# A nanobody against a Hyphomicrobiales antibiotic biosynthesis monooxygenase

The target is an antibiotic biosynthesis monooxygenase from bacteria of the order Hyphomicrobiales, or possibly one domain of that protein. The site is a largely helical surface where aromatic and aliphatic side chains lie among polar ones. Our binder is a 126-residue nanobody. All structures and effects described here are computed predictions, and real binding may differ.

Target sequence: MIALNVIYTVRDGHMDQVLYFLDLMKTFVIENEPDCLTYQVSRSRDDANTLLLYEVYRSDDAVTAHGNTPHFDSIIKKEVIPRLENRVRSTFDVVIG

Starting nanobody: QVQLVESGGGLVQAGGSLRLSCAVSGRTSSIKKAGWFRQAPGKEREFVATILWSSGSTLYADSVKGRFTISRDTAKNMVFLQMNSLKIEDTALYYCAVGLKLNYGLDFGEEGYDYWGQGTQVTVSS

In silico complex, binder last:
């Protein structure tokens, strides 16, 4: 299993839009990506413009498939990423769990 | 089979406020989103606001952001539009709509919505 830890720094004034699109994205992920085991969006308690996306996939192939979905392109690439100041993605092997 | 009935429209002076209501009846368990659209005379119907039914996440047209608030009551199957700081340009027939599916990229367009009300008129005077 592969875990993704993605930190978004959201542009000032865009958080409501980013959260709308991430909520929409989660719905499509749950309905269309059975190999995505966890998709969770958390807001930083210390910085109101920072989000943590915690994602767990069954395999490397599932991570690749996620990035190639039509909903990834239409929601993440076209609506979310332009509203970010920064996006830092880290990948992990799940060793306990 | 879902039916929508809007109410709360009327005549208001510029700078004033109105609250629109939309009662949704029939097979309401399948609702995934609700929205408001508007049509001024001689113009195409345009997107105003949308809300995801379960989460309450909202999105607005740029022309109304900060002035209008969409909300819903999932227990009563109601959709609302609070309209503040009204402008003459907000004069239109306002439609409530619901969608039974979520479609990426279609929340702003009429294609994303399956059932529509008959509309309620909002007239903003100077």
């Amino acid at each position: 299993m592969i875990a993704l830890n993605v930190i978004y720094t959201v542009r000032d004034g865009h958080m409501d839009q980013v959260l709308y699109f991430l909520d929409l994205m989660k719905t499509f992920v749950i309905e269309n990506e059975p190999d995505c085991l966890t998709y969770q969006v958390s807001r930083s308690r210390d910085d109101a413009n920072t989000l943590l996306l915690y994602e767990v996939y069954r395999s490397d192939d599932a991570v690749t498939a996620h990035g190639n979905t039509p909903h990834f392109d239409s929601i993440i690439k076209k609506e979310v990423i332009p509203r970010l100041e920064n996006r830092v993605r880290s990948t992990f092997d799940v060793v306990i769990g | 089979q879902v039916q929508l009935v809007e109410s709360g429209g009327g005549l208001v002076q510029a700078g004033g406020s109105l609250r629109l209501s939309c009662a949704v009846s029939g097979r309401t368990s399948s609702i995934k989103k609700a929205g408001w659209f508007r049509q001024a005379p001689g113009k195409e119907r345009e997107f105003v606001a949308t809300i995801l039914w379960s989460s309450g996440s909202t999105l607005y047209a740029d022309s109304v952001k900060g002035r209008f608030t969409i909300s819903r009551d999932t227990a009563k199957n109601m959709v609302f539009l609070q309209m503040n700081s009204l402008k003459i340009e907000d004069t239109a027939l306002y439609y409530c709509a619901v969608g039974l599916k979520l479609n990426y990229g279609l929340d702003f367009g009429e294609e994303g919505y399956d059932y529509w009300g008959q509309g309620t008129q909002v007239t903003v005077s100077s």

Numbering runs sequentially along each chain, without an antibody numbering scheme. At the outset, the nanobody's CDR2 lies against the target helix bearing Tyr20, Phe21, Asp23 and Leu24. CDR3 covers the same helix out to Phe28 and reaches a second one around His71 and Ile75. Every mutation is in the nanobody, and each candidate is made from and compared with the parent sequence, the best design up to that point.

## CDR2 against the target's Tyr20

The first candidate is Leu52Ile, in CDR2, where the leucine packs against the target's Tyr20, Asp23 and Leu24. Versus the parent sequence, this variant is predicted to be an equally good binder. Isoleucine gives up Asp23 but keeps Tyr20 and Leu24, so an aliphatic side chain of the same size seems to serve. The parent keeps its leucine.

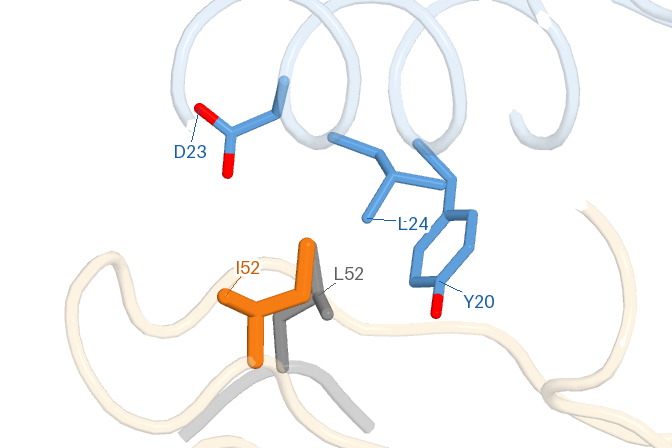
Leu52Ile beside the target's Tyr20, Asp23 and Leu24, with the old side chain in gray, the new one in orange and target residues in blue. Each close-up shows one of several predicted models, with close polar atoms joined by dashes; the text follows the consensus of the predictions, so the two can differ.

Thr50Leu replaces a CDR2 threonine that rests on the target's Tyr20. The modelled complex appears as stable as the parent's. Leucine still meets Tyr20, and the binder's Leu106 gains Tyr20 and Phe21, but its Leu52 loses Asp23 and Leu24 and its Leu102 loses Thr27. Gains and losses plausibly cancel, and Thr50 stays.

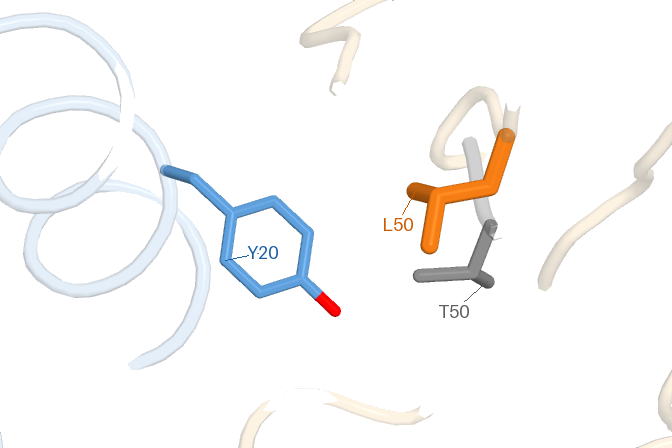
Thr50Leu next to the target's Tyr20.

## CDR3 near Phe28, and the flank of CDR2

Leu102Phe+Glu110Asp changes two CDR3 residues. Leu102 lies against the target's Leu24, Thr27 and Phe28, while Glu110 has no lasting contact. The predicted affinity comes out behind the parent's. Phenylalanine touches the same residues and Asp110 is no more engaged than the glutamate, so the contacts offer no explanation. The ring may fit less well, but we cannot separate the two mutations.

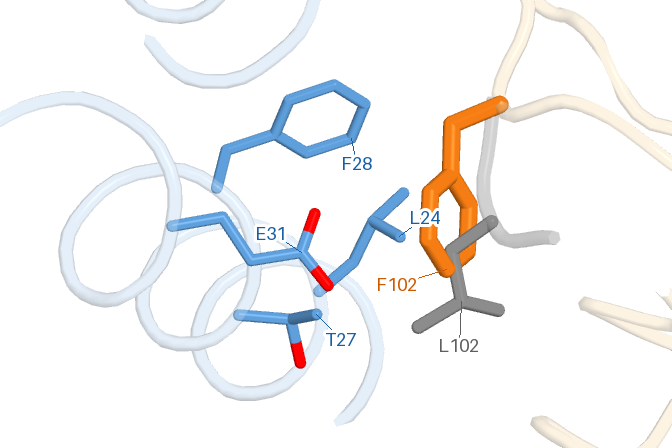
Leu102Phe with the target's Leu24, Thr27, Phe28 and Glu31.

Leu102Asn alters that same leucine on the Leu24, Thr27 and Phe28 patch, this time alone. Computationally, the variant binds very unfavorably compared with the parent. No reliable pose emerges. Asparagine is close to leucine in size, which suggests that the trouble is a polar amide on a mostly hydrophobic surface. Leu102 is retained.

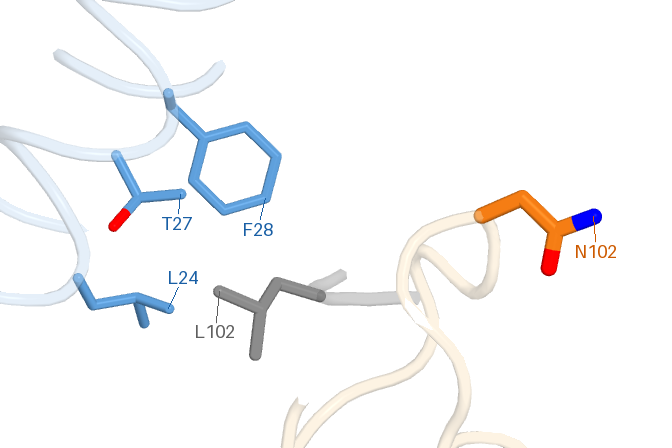
Leu102Asn laid onto the parent's pose, with the target's Leu24, Thr27 and Phe28.

Thr58Tyr enlarges a CDR2 residue that only grazes the target's Asp16 and Tyr20. Relative to the parent, it is expected to bind about the same. The tyrosine settles against Asp16, but a ring beside a peripheral carboxylate apparently adds little, and it is not adopted.

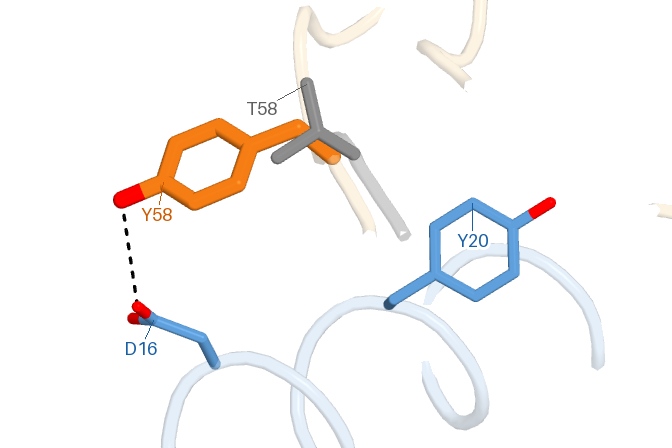
Tyr58 in place of Thr58, near the target's Asp16 and Tyr20.

## CDR3 across the two helices

Next comes Tyr104Pro+Asp107Val. Tyr104 spans the target's Phe28, Pro70, His71, Ser74 and Ile75, while Asp107 lies against its Tyr20 and hydrogen bonds to it. Under these mutations, the interface is predicted to become stronger. Proline keeps Phe28, Ser74 and Ile75, valine packs on both Tyr20 and Phe21, and the framework's Lys65 gains a salt bridge to the target's Asp16.

Proline may stiffen the loop, and valine may suit the aromatic pair better than a carboxylate that must shed water to sit there. Neither can be credited alone, and the double mutant becomes the parent sequence.

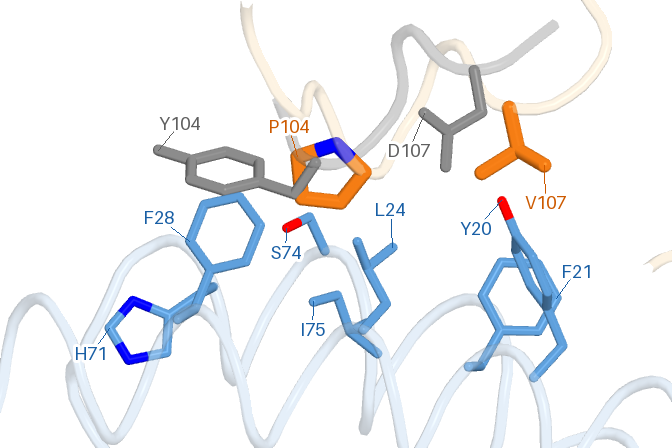
Tyr104Pro+Asp107Val among the target's Tyr20, Phe21, Leu24, Phe28, His71, Ser74 and Ile75.

## Along the CDR2 face

Thr58Ala trims the threonine, which in this parent just brushes the target's Tyr20. The variant is predicted to be as good a binder as the parent. Alanine makes the same glancing contact. Since both a larger and a smaller residue leave the prediction level, position 58 seems to contribute little, and it remains threonine.

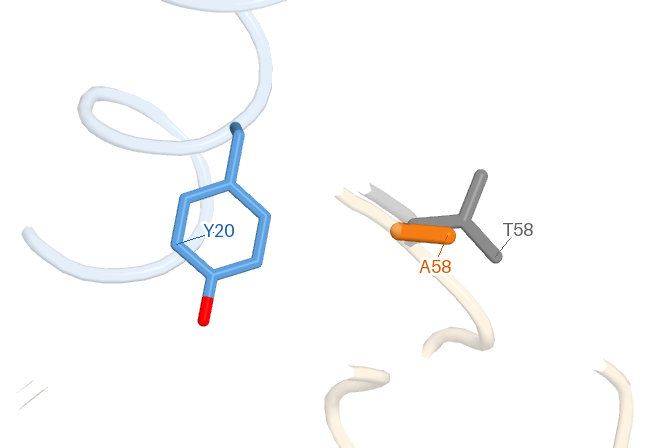
Thr58Ala beside the target's Tyr20.

Leu52Trp puts an indole where leucine meets the target's Tyr20, Asp23 and Leu24. The predicted complex appears far less stable than the parent's. The nanobody finds no dependable placement, most likely because a space that accepts leucine or isoleucine cannot hold tryptophan. The mutation is dropped.

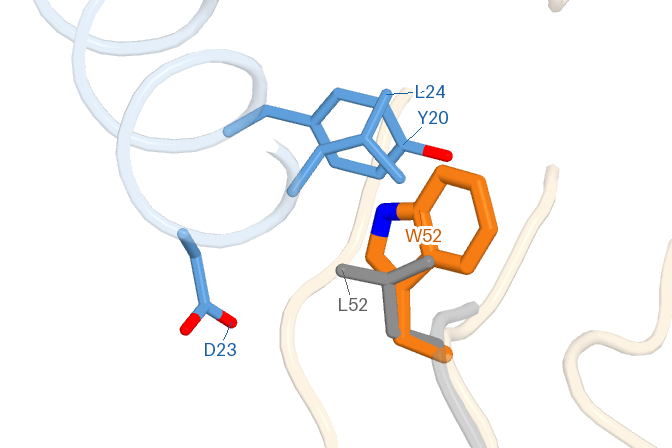
Leu52Trp superposed on the parent's pose, with the target's Tyr20, Asp23 and Leu24.

## The rim near Glu79 and the surroundings of Tyr20

Phe108Arg changes a CDR3 residue that touched the target's Phe21 in the starting design but has no steady partner in the present parent. Its computed affinity comes out ahead. Arginine forms a salt bridge with the target's Glu79, despite coming close to the like-charged Arg83. The binder's Ser57, Leu59 and Pro104 also gain packing on Tyr20, Phe21 and His71 respectively, while the Lys65 salt bridge is lost. Turning an idle side chain into a charge partner probably drives the gain, and Arg108 joins the parent sequence.

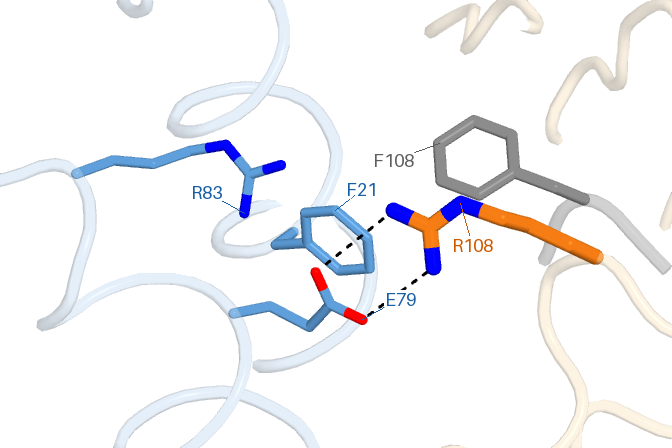
Phe108Arg with the target's Phe21, Glu79 and Arg83.

Ser57Asn+Asn103Gly alters both loops. Ser57 packs against the target's Tyr20 and Asp23 and hydrogen bonds to the latter, whereas Asn103 merely skims Phe28. In the model, this candidate binds much less favorably than the parent. Asn57 keeps the hydrogen bond and Tyr20 but no longer packs on Asp23, Gly103 grazes Leu24 and Phe28, and the binder's Leu52 loses Leu24. The larger amide may displace CDR2, or glycine may loosen CDR3. Neither is kept.

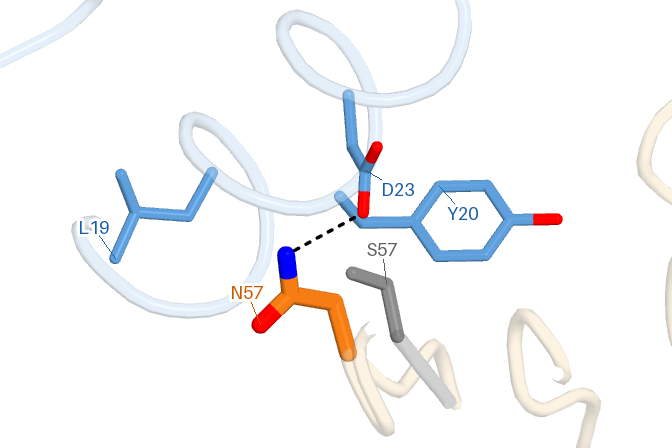
Ser57Asn near the target's Leu19, Tyr20 and Asp23.

Arg108His replaces the arginine that pairs with the target's Glu79 near Arg83. Relative to the parent, it is predicted to bind worse. Histidine, shorter and mostly neutral, makes only faint contact with Phe21 and Glu79. This supports the idea that position 108 needs reach and positive charge, and arginine stays.

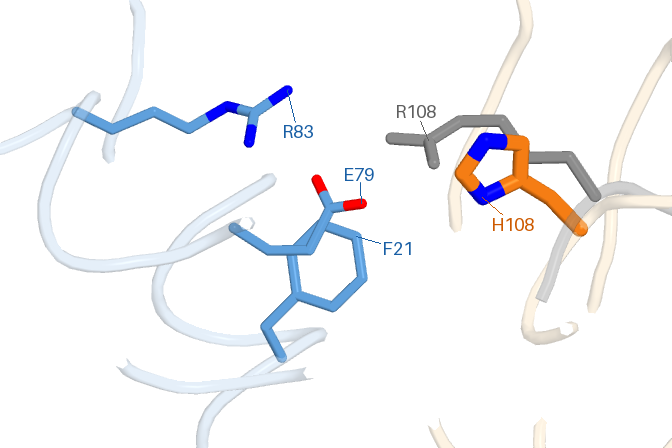
Arg108His with the target's Phe21, Glu79 and Arg83.

Val107Leu lengthens the CDR3 side chain that sits on the target's Tyr20 and Phe21. The interface is expected to become much weaker. Leucine keeps Phe21 but trades Tyr20 for Leu24. Both residues are hydrophobic, so shape is the likely issue: compact, beta-branched valine seems to fit the aromatic pair as leucine cannot. Val107 remains.

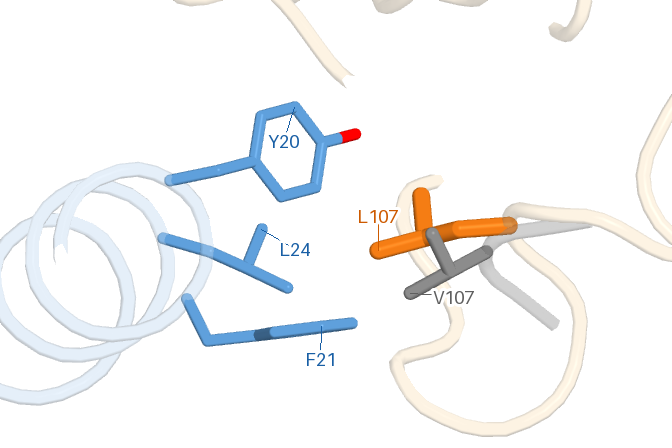
Val107Leu against the target's Tyr20, Phe21 and Leu24.

Leu52Val shortens the CDR2 leucine lying on the target's Tyr20, Asp23 and Leu24. Versus the parent, this is expected to be the weaker binder. Valine reaches only Tyr20, and the surrounding contacts reshuffle. The binder's Lys65 regains Asp16, Arg108 picks up Phe21, Pro104 swaps His71 for Leu24, and Leu102 loses Thr27. Isoleucine was tolerated and still reached Leu24, so valine is probably just too short, and it is set aside.

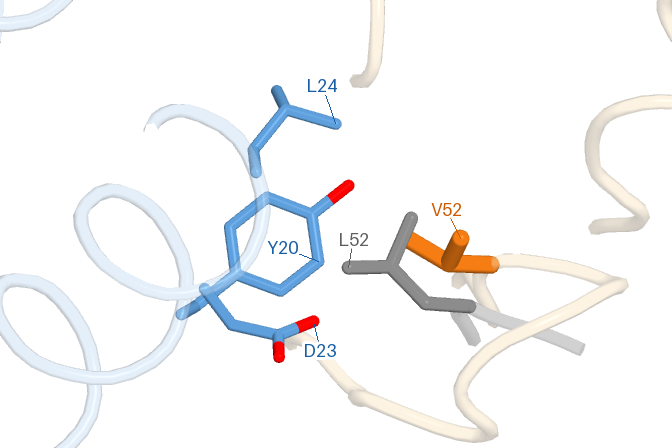
Leu52Val beside the target's Tyr20, Asp23 and Leu24.

## Around the target's Phe28 and Glu31

Lys32Glu reverses the charge of a CDR1 residue that only lightly touches the target's Glu31. The modelled complex appears much less stable than the parent's. Glu32 makes no persistent contact. So small a lost contact hardly explains the effect, but electrostatics act at a distance, and an added acid may be repelled by Glu31. The lysine stays.

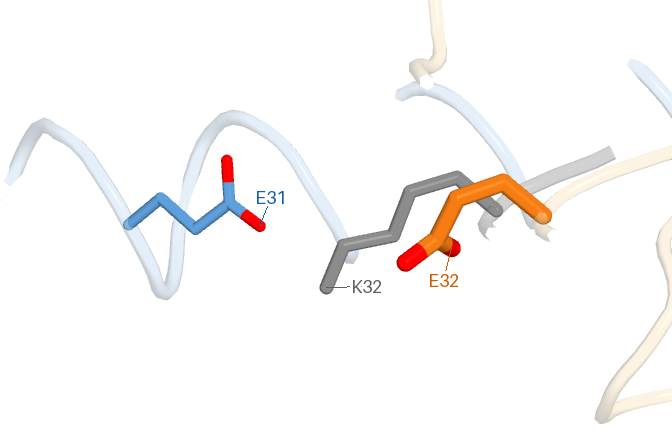
Lys32Glu near the target's Glu31.

Ser55Asn+Leu102Val changes a CDR2 serine that hydrogen bonds to the target's Asp23, along with the CDR3 leucine on Leu24, Thr27 and Phe28. The predicted affinity falls far behind the parent's. Asn55 preserves the hydrogen bond, but Val102 reaches only Leu24. The binder's Leu52, Ser57 and Pro104 also lose their packing on Asp23, Tyr20 and His71 respectively. An underfilled patch at position 102 is a reasonable suspect, though Asn55 may share the blame, and both are discarded.

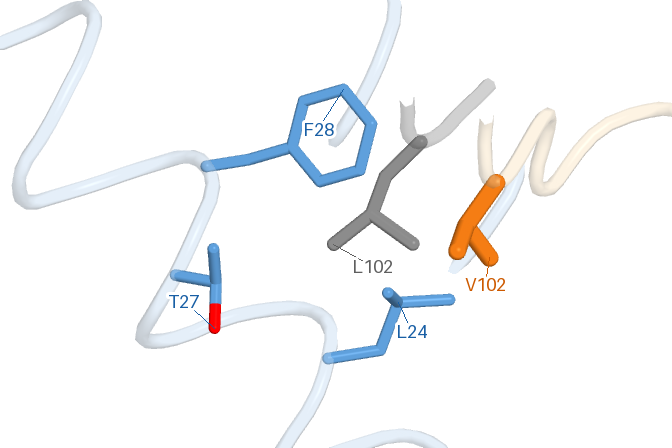
Leu102Val with the target's Leu24, Thr27 and Phe28.

Asn103Tyr replaces the CDR3 asparagine that skims the target's Phe28. Computationally, this variant binds favorably compared with the parent. Tyrosine also makes only slight contact with Phe28, and the neighboring Pro104 loses the target's Ser74, so the contacts do not account for the gain. An effect on loop conformation is conceivable. Tyr103 enters the parent sequence.

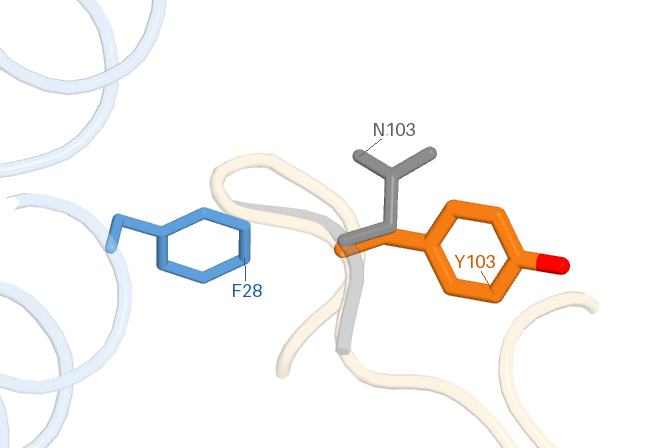
Asn103Tyr next to the target's Phe28.

## CDR2 along the helix from Gln17 to Leu24

In Leu52Phe+Ser55Asp, the original leucine packs on the target's Tyr20, Asp23 and Leu24, and the serine hydrogen bonds to Asp23. Relative to the parent, the double mutant is predicted to bind far worse. The model gives no trustworthy pose. Phenylalanine may crowd the site, as tryptophan seemed to, and aspartate would set one carboxylate against another. Either could suffice, and neither is carried forward.

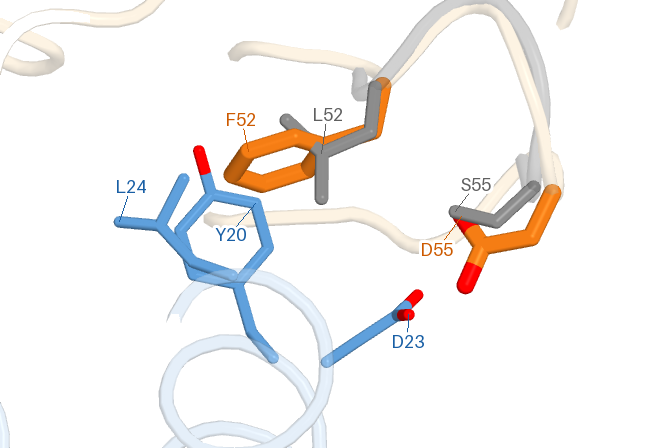
Leu52Phe+Ser55Asp laid onto the parent's pose, with the target's Tyr20, Asp23 and Leu24.

Leu59Val shortens a CDR2 residue that lies across the target's Gln17, Tyr20 and Phe21. The interface is predicted to become much weaker. With no convincing pose, there are no new contacts to read, but valine presumably lacks the reach to cover this patch. Leu59 is retained.

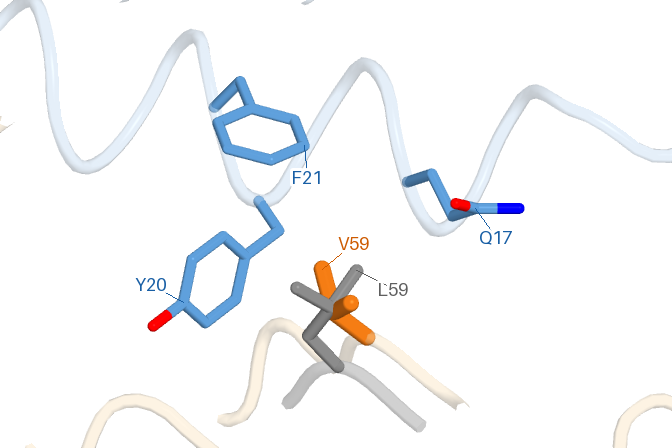
Leu59Val with the target's Gln17, Tyr20 and Phe21.

Thr50Phe introduces a ring where the CDR2 threonine meets the target's Tyr20. Versus the parent, this is expected to be a far weaker binder. Here too the complex cannot be placed with confidence. Leucine was accepted at this position in an earlier parent, so the bulk and rigidity of the ring are likelier culprits than the lost hydroxyl. Thr50 stays.

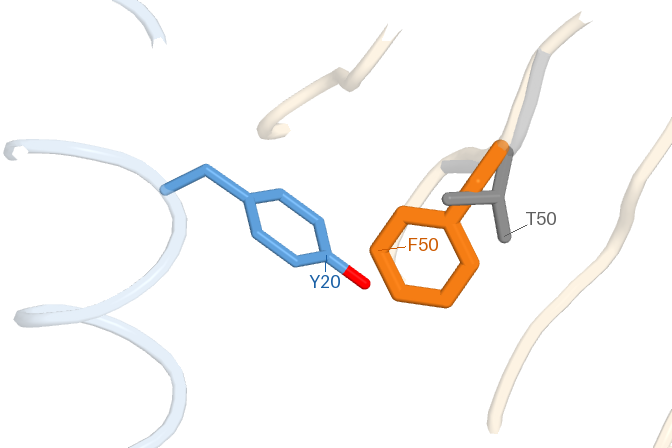
Thr50Phe superposed on the parent's pose, beside the target's Tyr20.

## The whole interface

The best design carries Asn103Tyr+Tyr104Pro+Asp107Val+Phe108Arg, all in CDR3. It is predicted to bind far better than the starting nanobody, and its interface is modelled with confidence.

Final nanobody: QVQLVESGGGLVQAGGSLRLSCAVSGRTSSIKKAGWFRQAPGKEREFVATILWSSGSTLYADSVKGRFTISRDTAKNMVFLQMNSLKIEDTALYYCAVGLKLYPGLVRGEEGYDYWGQGTQVTVSS

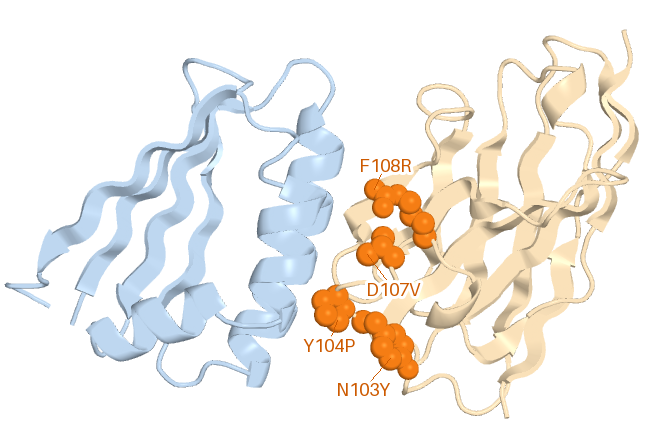
The final complex, with the target in pale blue, the nanobody in pale orange and the side chains that differ from the start as orange spheres.

The predictions favor closely fitted, mostly aliphatic side chains over the target's Tyr20, Phe21, Leu24 and Phe28. The binder's Thr50, Leu52, Ser57, Leu59 and Val107 all gather around Tyr20. Position 52 suits leucine or isoleucine, position 50 threonine or leucine, position 59 leucine and position 107 valine. Further along, Leu102 covers Leu24 and Phe28, and Pro104, introduced together with Val107, links Phe28 to His71 and Ile75. Tyrosine is preferred at 103 for reasons that remain unclear, while position 58 is permissive.

Around this core, the models favor polar partners for the target's acids: Ser55 and Ser57 for Asp23, Arg108 for Glu79, and Lys32 near Glu31. The framework's Lys65 adds a hydrogen bond to the backbone of the target's Gly13.

The predictions argue against aromatic bulk at binder positions 50 and 52, shortening the leucines at 52 and 59, lengthening Val107, a polar residue at 102, histidine at 108 and an acid at 32. Resizing Leu102, asparagine at 55 or 57, an acid at 55 and glycine at 103 also look unpromising, though each appears only alongside another mutation.